The target is a PhoU domain-containing protein.

Target sequence: MDNELREHRANALLENPLFQEAFDVLKEDLMNRWSNSGSADLQARESIWLAMRLLDRIHGHLTSIIETGHMNKILDEQHPLI

Starting antibody Fv, with heavy (H:) and light (L:) residues numbered sequentially along each chain and target residues left unprefixed: VH: QVQLVQSGAEVKKPGSSVKVSCKASGYTFTRYYINWVRQAPGQGLEWMGWIYPGIDFAYYNPKFKGRVTITADKSTSTAYMELSSLRSEDTAVYYCARSYDVGLMDYWGQGTTVTVSS VL: DIVMTQSPDSLAVSLGERATINCRSSQSLYMSLLGNELEWYQQKPGQPPKLLIYKASTRFSGVPDRFSGSGSGTDFTLTISSLQAEDVAVYYCFHPRDGPLTFGGGTKVEIK

Here is the predicted structure of the unmutated complex.
């Protein structure tokens, strides 16, 4: 898959309302579970935190595809202030 | 493209409150965290908390719990940090910073100087 | 709370020479499946901080390759392989591991 197609598909996914809804439903559930967890169960709290971080990494991977394509475009246009 | 523009400098008296705004543009506001970080004169960086505007969930450094409130207005793409019961030790530059993960603060506002003096 | 301790507090290095900054955490920053949750930020005078390194060793987009991060667990290092004039700044380590997120105290890098 070439870089332009990858960037286009990444952006389409990030802006898809069903993707955003699925992402937010899971994040809200995890954040609520984490905020309501007892301080005595460190393993459960760490597992919830890990799950939140893995969810954010999906977003970060898609964002990085867009940012890599954006950087290449800037370099091709020779914008020295960037 | 991505830009975070903060409200102007404030001079406050001890015991009062300050509310700093952070207007975001160039990206989808609800998809990223907004962090608040402060820096007292000549001192290091101190993380205050973040908000995830997509679900309106805020998380605070316990050091500031009870005095700090972080909010977001999705309709204006603006985050706010309000610090109450101000003390002279709260004199600092206050930054907002975007992140798409917990951490990875990739774009920062210009900073807002808050001076607390009698 | 995870305490982040940086050393040295300040460092003077000749142009073109190597600068080494250390960061120690009071608890391991390693997370299964995520790796080492340690970031480095650069703050030039009068400017907001700038992200340099994340996951201990991954350079952020646009960061020159003279900046490298290493270490694991509780001991981490930022290395500037050939110091340039524009590298004069304060450098902070930071952890997004869990609990309250904290910065190290900072290391000021100057030209000797």
């Amino acid at each position: 898959m070439d870089n332009e197609l990858r960037e286009h598909r990444a952006n389409a996914l990030l802006e898809n309302p069903l993707f955003q809804e699925a992402f937010d439903v899971l994040k809200e559930d995890l954040m609520n579970r984490w905020s309501n967890s007892g301080s005595a169960d460190l393993q459960a709290r760490e597992s919830i935190w890990l799950a939140m971080r893995l969810l954010d990494r999906i977003h970060g991977h898609l964002t990085s595809i867009i940012e890599t394509g954006h950087m290449n475009k800037i370099l091709d246009e020779q914008h020295p202030l960037i | 493209q991505v830009q975070l523009v903060q409200s102007g400098a404030e001079v406050k008296k001890p015991g009062s409150s300050v509310k700093v705004s952070c207007k975001a543009s160039g990206y989808t506001f609800t998809r990223y965290y907004i962090n608040w970080v402060r820096q007292a004169p000549g001192q290091g960086l101190e993380w205050m908390g973040w908000i995830y505007p997509g679900i309106d969930f805020a998380y605070y450094n316990p050091k500031f719990k009870g005095r700090v409130t972080i909010t977001a207005d999705k309709s204006t793409s603006t985050a706010y940090m309000e610090l109450s019961s101000l003390r002279s030790e709260d004199t600092a530059v206050y930054y907002c910073a975007r992140s798409y993960d917990v951490g990875l603060m990739d774009y920062w506002g210009q900073g807002t100087t808050v001076t607390v003096s009698s | 709370d995870i305490v982040m301790t940086q050393s040295p507090d300040s460092l003077a290095v000749s142009l073109g020479e190597r600068a080494t900054i250390n960061c120690r955490s009071s608890q391991s920053l390693y997370m299964s499946l995520l790796g080492n949750e340690l970031e480095w930020y650069q703050q030039k005078p009068g400017q907001p901080p700038k992200l340099l390194i994340y996951k201990a060793s991954t350079r952020f987009s646009g960061v020159p390759d003279r900046f490298s991060g290493s270490g694991s667990g509780t001991d981490f290092t930022l290395t500037i392989s050939s110091l340039q004039a524009e590298d004069v700044a304060v450098y902070y380590c930071f952890h997004p591991r869990d609990g309250p997120l904290t910065f190290g105290g900072g290391t000021k890098v100057e030209i000797k």

All structures and binding effects here are predictions from evaluating modelled interfaces, not measurements.

The first variant, L:F60V, is predicted to be neutral. The phenylalanine in CDR-L2 only grazes E67, and the smaller valine keeps no regular contact with the target, so there seems to be little to lose here. Elsewhere, L:D98 comes to rest against W34. The starting design remains the parent sequence.

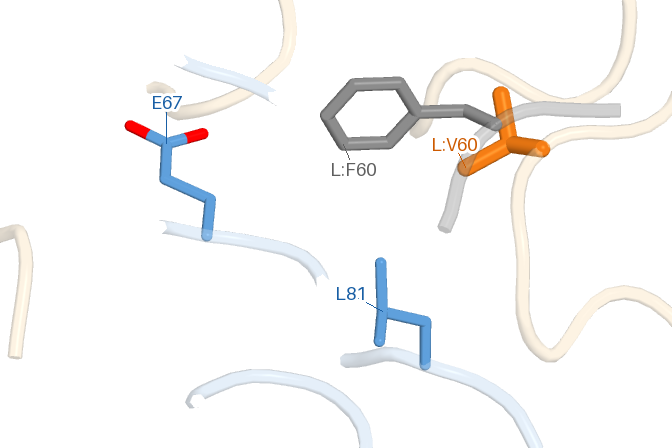
L:F60V near target E67 and L81, with the old side chain in gray, the new one in orange and target residues in blue. In every panel, a dashed line is a polar contact in that particular model; a bond that most other predictions lack is treated as absent in the text.

H:Y59F is neither favored nor disfavored by the calculation. This CDR-H2 tyrosine lies against W34, and phenylalanine keeps that contact while also reaching W49. The hydroxyl appears dispensable beside these tryptophans, but the added contact brings no clear gain, and the tyrosine stays.

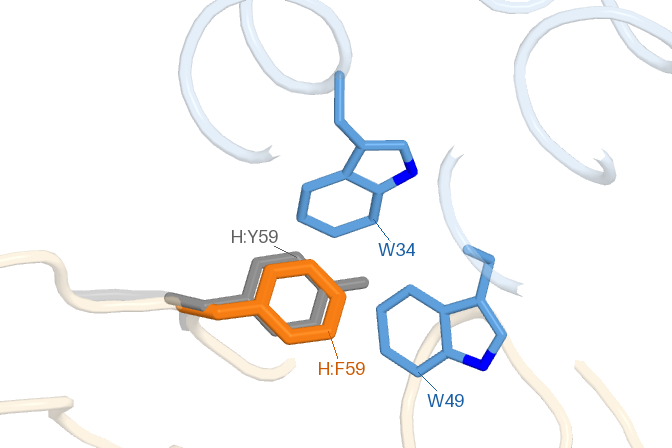
H:Y59F with target W34 and W49.

L:S32V leaves predicted binding about the same. Serine and valine both merely brush L50 from CDR-L1, so the more hydrophobic side chain probably has too little surface to bury. H:D101 loses its close packing with D56 at no evident cost. The mutation is not kept.

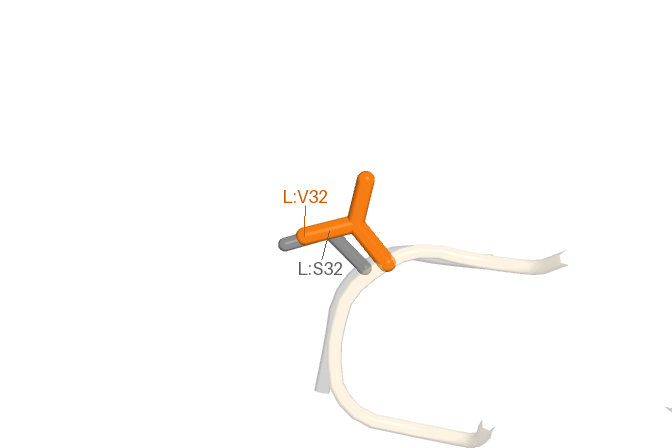
L:S32V, with no target residue near enough to be drawn.

L:M31L is predicted to strengthen binding. The methionine in CDR-L1 sits against W49 and L50, and leucine holds both while extending the contact to R53. A branched, less flexible side chain may fit this largely nonpolar stretch of helix better. The gain comes even though L:D98 now lies close to the like-charged E46. This variant becomes the parent sequence.

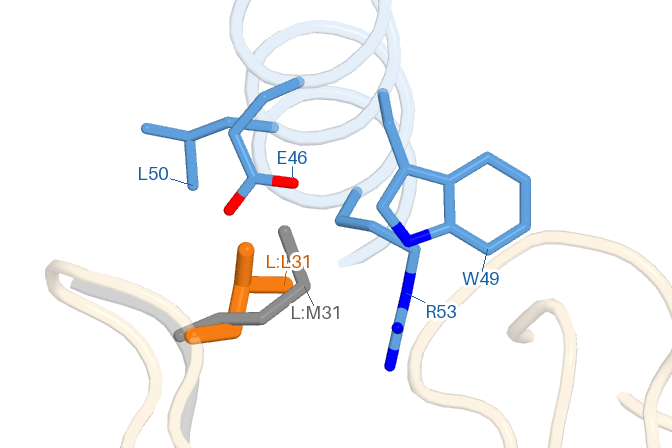
L:M31L with target E46, W49, L50 and R53.

L:R97F performs on a par with the parent sequence in silico. The CDR-L3 arginine forms a salt bridge with E46 and a backbone hydrogen bond to W49, whereas phenylalanine makes only glancing contact with W49. Meanwhile, L:D98 leaves E46 to lie against W34 and hydrogen-bond with it, and H:W50 also meets W34. These gains may offset the lost polar contacts. The arginine is retained.

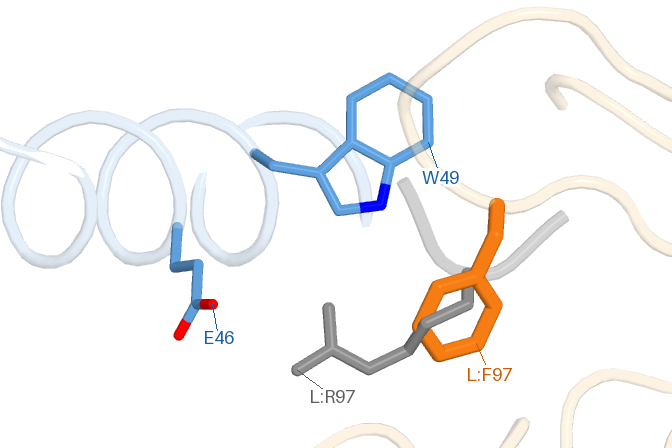
L:R97F with target E46 and W49.

H:R31K + L:G99R is strongly disfavored by the calculation. In CDR-H1, lysine preserves the arginine's salt bridge with D24 and its contact with H59. In CDR-L3, a glycine with no consistent contact becomes an arginine that lies along W34 and hydrogen-bonds to the W34 backbone and to S37, but also approaches the positive R45. H:W50 gains W34 and H:F57 gains N32.

Repulsion from R45 or the loss of glycine's backbone freedom could outweigh these additions, although neither mutation is tested alone and the blame cannot be assigned. Both are dropped.

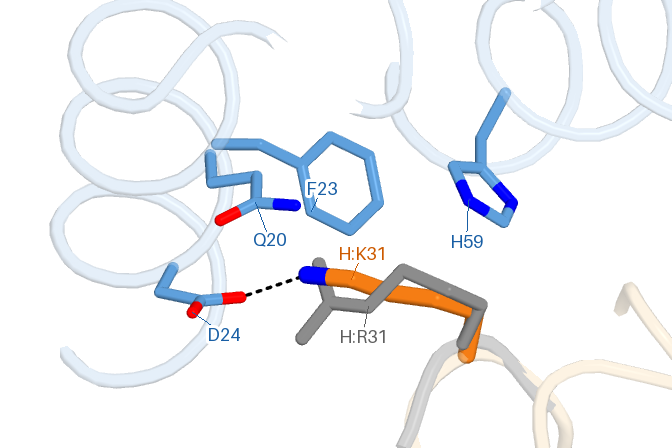
H:R31K with target Q20, F23, D24 and H59.

H:Y52F makes no appreciable difference to the score. In the parent sequence this CDR-H2 ring rests on K27 and M31, and as phenylalanine it rests on F23 and K27. The tyrosine's hydrogen bond to D24, present in the starting model, is already absent from the current one, which may explain why the hydroxyl is not missed. The parent sequence is unchanged.

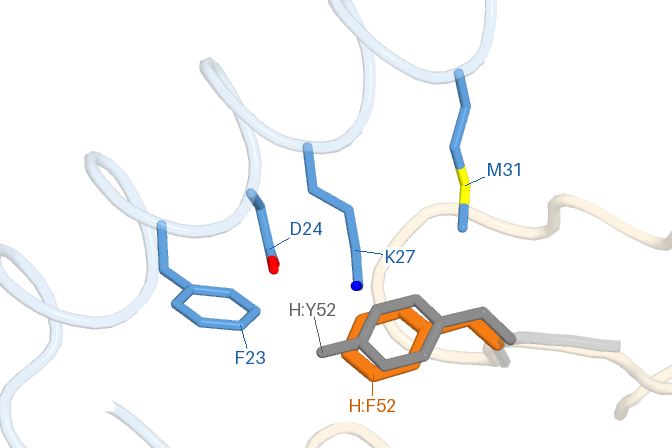
H:Y52F with target F23, D24, K27 and M31.

H:F57L + H:A58S is predicted to weaken binding. Both positions are in CDR-H2. The phenylalanine covers M31 and S35, while leucine meets K27 and M31, and neither alanine nor serine at H:58 engages the target. The binding pose shifts, with H:Y33 and H:I55 coming off M31 and L:L31 coming off W49. This loss of nonpolar contact across both chains may account for the result, but the pair does not reveal which mutation causes it. It is not carried forward.

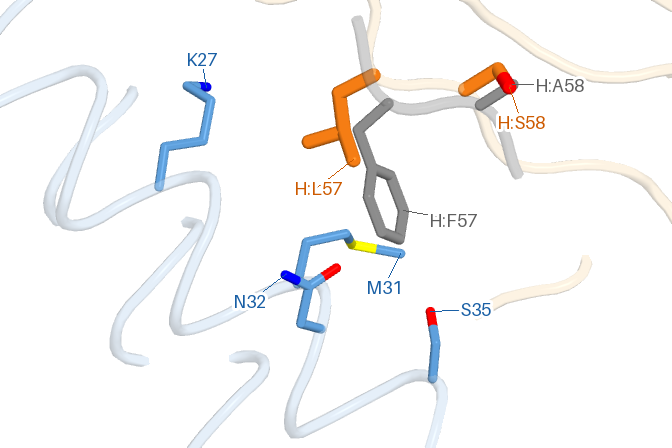
H:F57L + H:A58S with target K27, M31, N32 and S35.

H:V102F underperforms the parent sequence in silico. The CDR-H3 valine nestles against W49 and R53. Phenylalanine keeps both and adds M52, but L:L31 loses its hold on W49, and L:D98 moves away from E46. The larger ring may crowd a spot where the two chains converge on W49, so valine is kept.

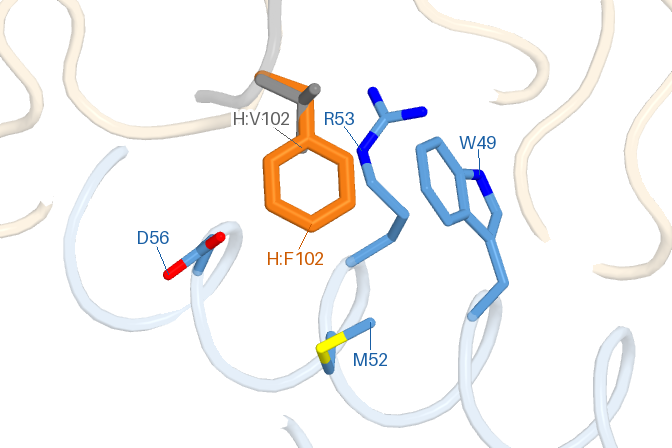
H:V102F with target W49, M52, R53 and D56.

For H:Y100I, the predicted effect is neutral. In the parent sequence this CDR-H3 tyrosine only skims D56, and isoleucine instead settles over G60. A glycine leaves a shallow patch on a helix that a nonpolar side chain can cover, but covering it this way earns no clear advantage. The tyrosine remains.

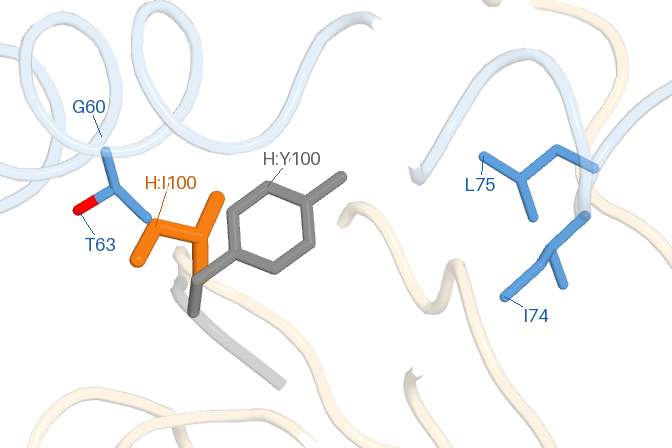
H:Y100I with target G60, T63, I74 and L75.

L:L34A is predicted to be deleterious. From CDR-L1, the leucine fits among L50, R53, L54 and R57, where leucines and the aliphatic stems of arginines can form a hydrophobic seat. Alanine retains only a faint contact with R57. Emptying that seat is the likely cost, and the separation of L:D98 from E46 does not make up for it. The leucine stays.

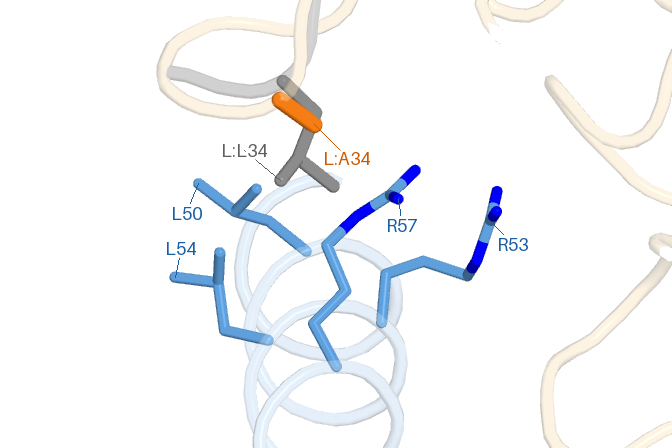
L:L34A with target L50, R53, L54 and R57.

L:F60A + L:D98N comes out level with the parent sequence by the score. At L:60, neither residue makes a lasting contact. In CDR-L3, asparagine removes the negative charge beside E46 and lightly touches W49. Relieving a like-charge pair might be expected to help, yet this combination shows no net benefit and is set aside.

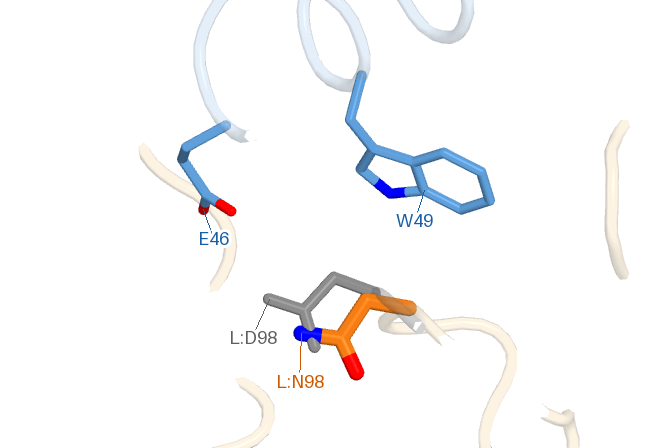
L:D98N with target E46 and W49.

The calculation disfavors H:Y33A. This CDR-H1 tyrosine hydrogen-bonds to K27 and D56 and presses against M31 and D56, linking two helical stretches of the target. Alanine loses all of this, and H:I55 also slips off M31. New contacts from H:W50 to W49, H:F57 to N32 and L:L31 to E46 apparently cannot compensate. Both the ring and the hydroxyl may matter, since alanine removes them together. The tyrosine is kept.

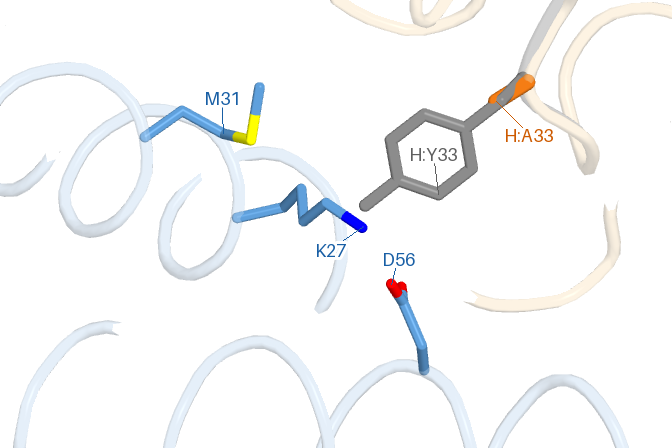
H:Y33A with target K27, M31 and D56.

H:I55V + L:D98T outperforms the parent sequence in silico. The CDR-H2 isoleucine spans D24, K27, E28 and M31, while the shorter valine touches just D24 and E28. Threonine at L:98 removes the charge next to E46 and makes slight contact with W49. Around that tryptophan, L:P96 gains a backbone hydrogen bond and L:L101 gains a nonpolar contact, although L:L31 loses its own.

A better fit of CDR-L3 around W49 is a plausible explanation. Charge removal alone may not suffice, given the neutral variant containing L:D98N, and neither mutation can be credited separately. Both enter the parent sequence.

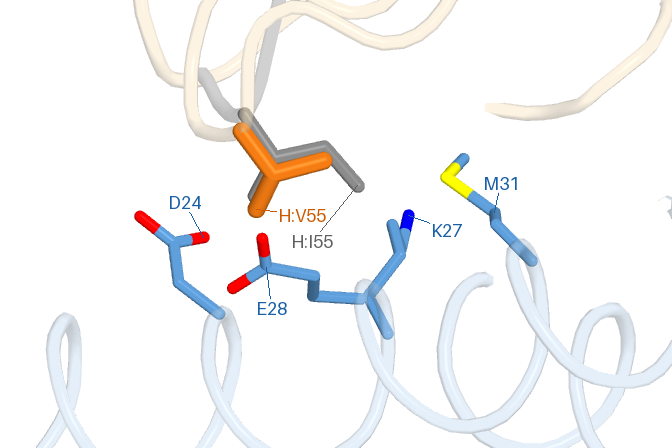
H:I55V with target D24, K27, E28 and M31.

H:F57L, now on its own, is predicted to be beneficial. Leucine exchanges the phenylalanine's contact with S35 for one with E28 and stays on M31. H:V55 gains K27, while H:Y33 loses M31. The smaller side chain may let CDR-H2 sit more snugly along this helix.

The same mutation was disfavored alongside H:A58S, before H:I55V and L:D98T were in place. The difference could therefore lie in the serine or in the changed background. H:F57L joins the parent sequence.

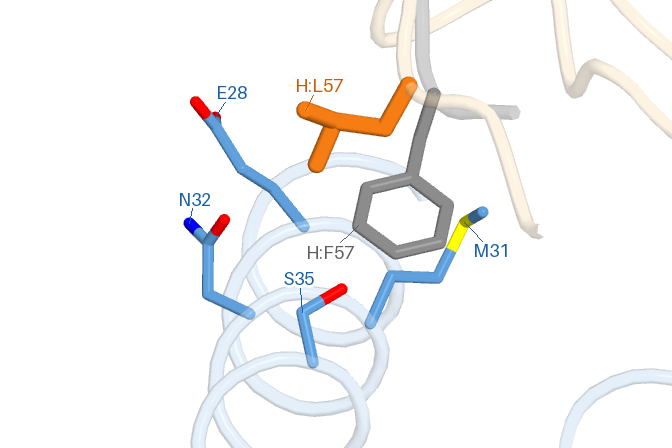
H:F57L with target E28, M31, N32 and S35.

L:L101W is far inferior by the score. Leucine and tryptophan both contact W49 from CDR-L3, and L:T98 now lies against it too. However, the backbone hydrogen bond from L:P96 to W49 disappears, as does the contact between H:V55 and K27. The bulky indole probably disturbs the fit around W49, echoing H:V102F, although these contact changes alone hardly explain so large a drop. The leucine is retained.

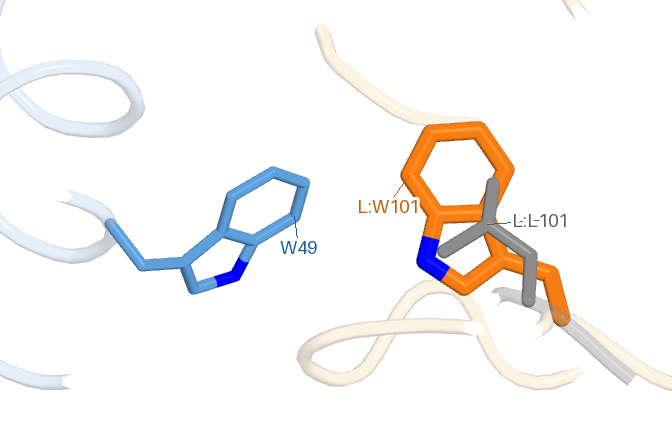
L:L101W with target W49.

H:D101Y is predicted neither to strengthen nor to weaken binding. The CDR-H3 aspartate forms a salt bridge with R53 but also sits against the like-charged D56. Tyrosine gives up both the attraction and the repulsion and lies across D56 and R57, while L:L31 regains R53. The gains and losses seem to cancel, and the parent sequence keeps its aspartate.

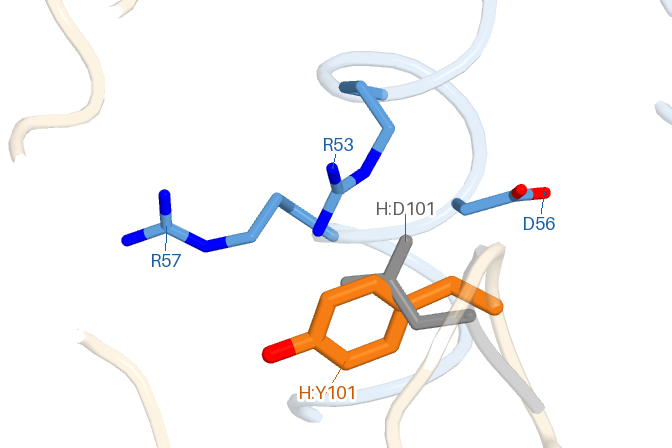
H:D101Y with target R53, D56 and R57.

H:Y52Q is predicted to weaken binding greatly. The tyrosine in this parent sequence is seated on F23, K27 and M31, whereas glutamine only brushes K27 and M31. The loss spreads to its neighbors, with H:R31 giving up its salt bridge to D24 and H:V55 leaving E28. Together with the neutral H:Y52F, this suggests that the aromatic ring is what counts, both covering the target and supporting nearby contacts. The mutation is rejected.

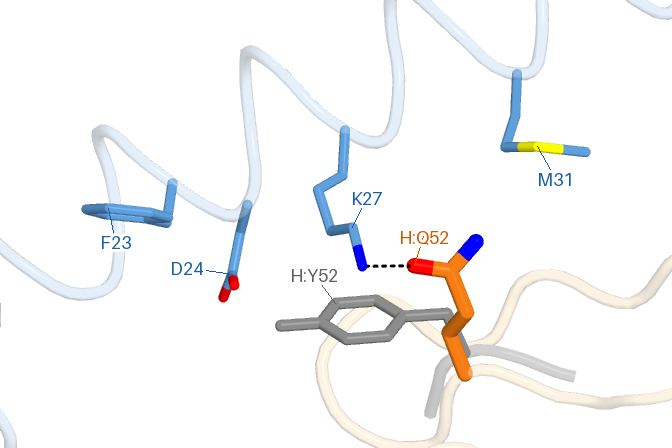
H:Y52Q with target F23, D24, K27 and M31.

The best design overall carries H:I55V + H:F57L + L:M31L + L:D98T. It is far superior to the starting design by the score, and its interface is modelled with confidence.

Final sequence: VH: QVQLVQSGAEVKKPGSSVKVSCKASGYTFTRYYINWVRQAPGQGLEWMGWIYPGVDLAYYNPKFKGRVTITADKSTSTAYMELSSLRSEDTAVYYCARSYDVGLMDYWGQGTTVTVSS VL: DIVMTQSPDSLAVSLGERATINCRSSQSLYLSLLGNELEWYQQKPGQPPKLLIYKASTRFSGVPDRFSGSGSGTDFTLTISSLQAEDVAVYYCFHPRTGPLTFGGGTKVEIK

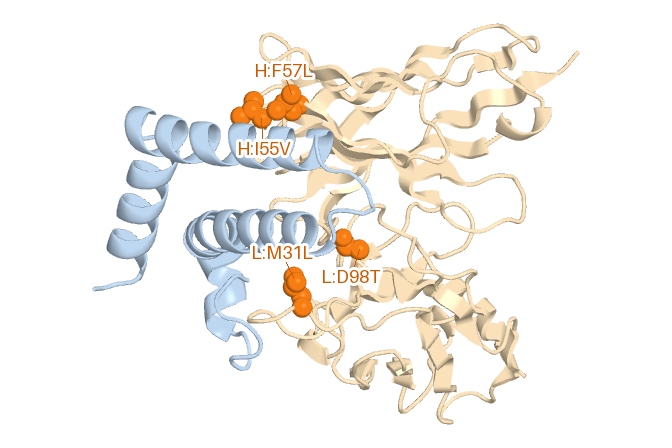
The final complex, with the target in pale blue, the binder in pale orange and the side chains that differ from the start as orange spheres.

Against this target, the predictions favor well-sized nonpolar side chains on a mostly helical surface. On the side formed by F23, K27, E28 and M31, they favor an aromatic ring at H:52, either tyrosine or phenylalanine, and a tyrosine at H:33 that hydrogen-bonds to K27 and D56. Leucine at H:57 is favored in a background with valine at H:55. Around W49, L50, R53, L54 and R57, the preference is for aliphatic residues: leucine at L:31, L:34 and L:101, and valine at H:102. Threonine at L:98 avoids a like charge beside E46, though its benefit is seen only together with H:I55V.

Salt bridges surround this core in the final model, joining H:R31 to D24, H:R98 to E67, H:D101 and L:E37 to R53, and L:R97 to E46. Those from L:R97 and H:D101 can each be traded for an aromatic residue with little predicted change, and the mutations tried at H:59, H:100, L:32 and L:60 are similarly tolerated.

The predictions argue against cutting H:Y33 or L:L34 back to alanine, replacing the H:52 ring with glutamine, and placing large aromatics at H:102 or L:101 next to W49. An arginine at L:99, near R45, is also suspect, though it is tested only in a pair. Extra contacts do not reliably improve predicted binding, and the calculation tends to prefer side chains that fill their own site without displacing their neighbors.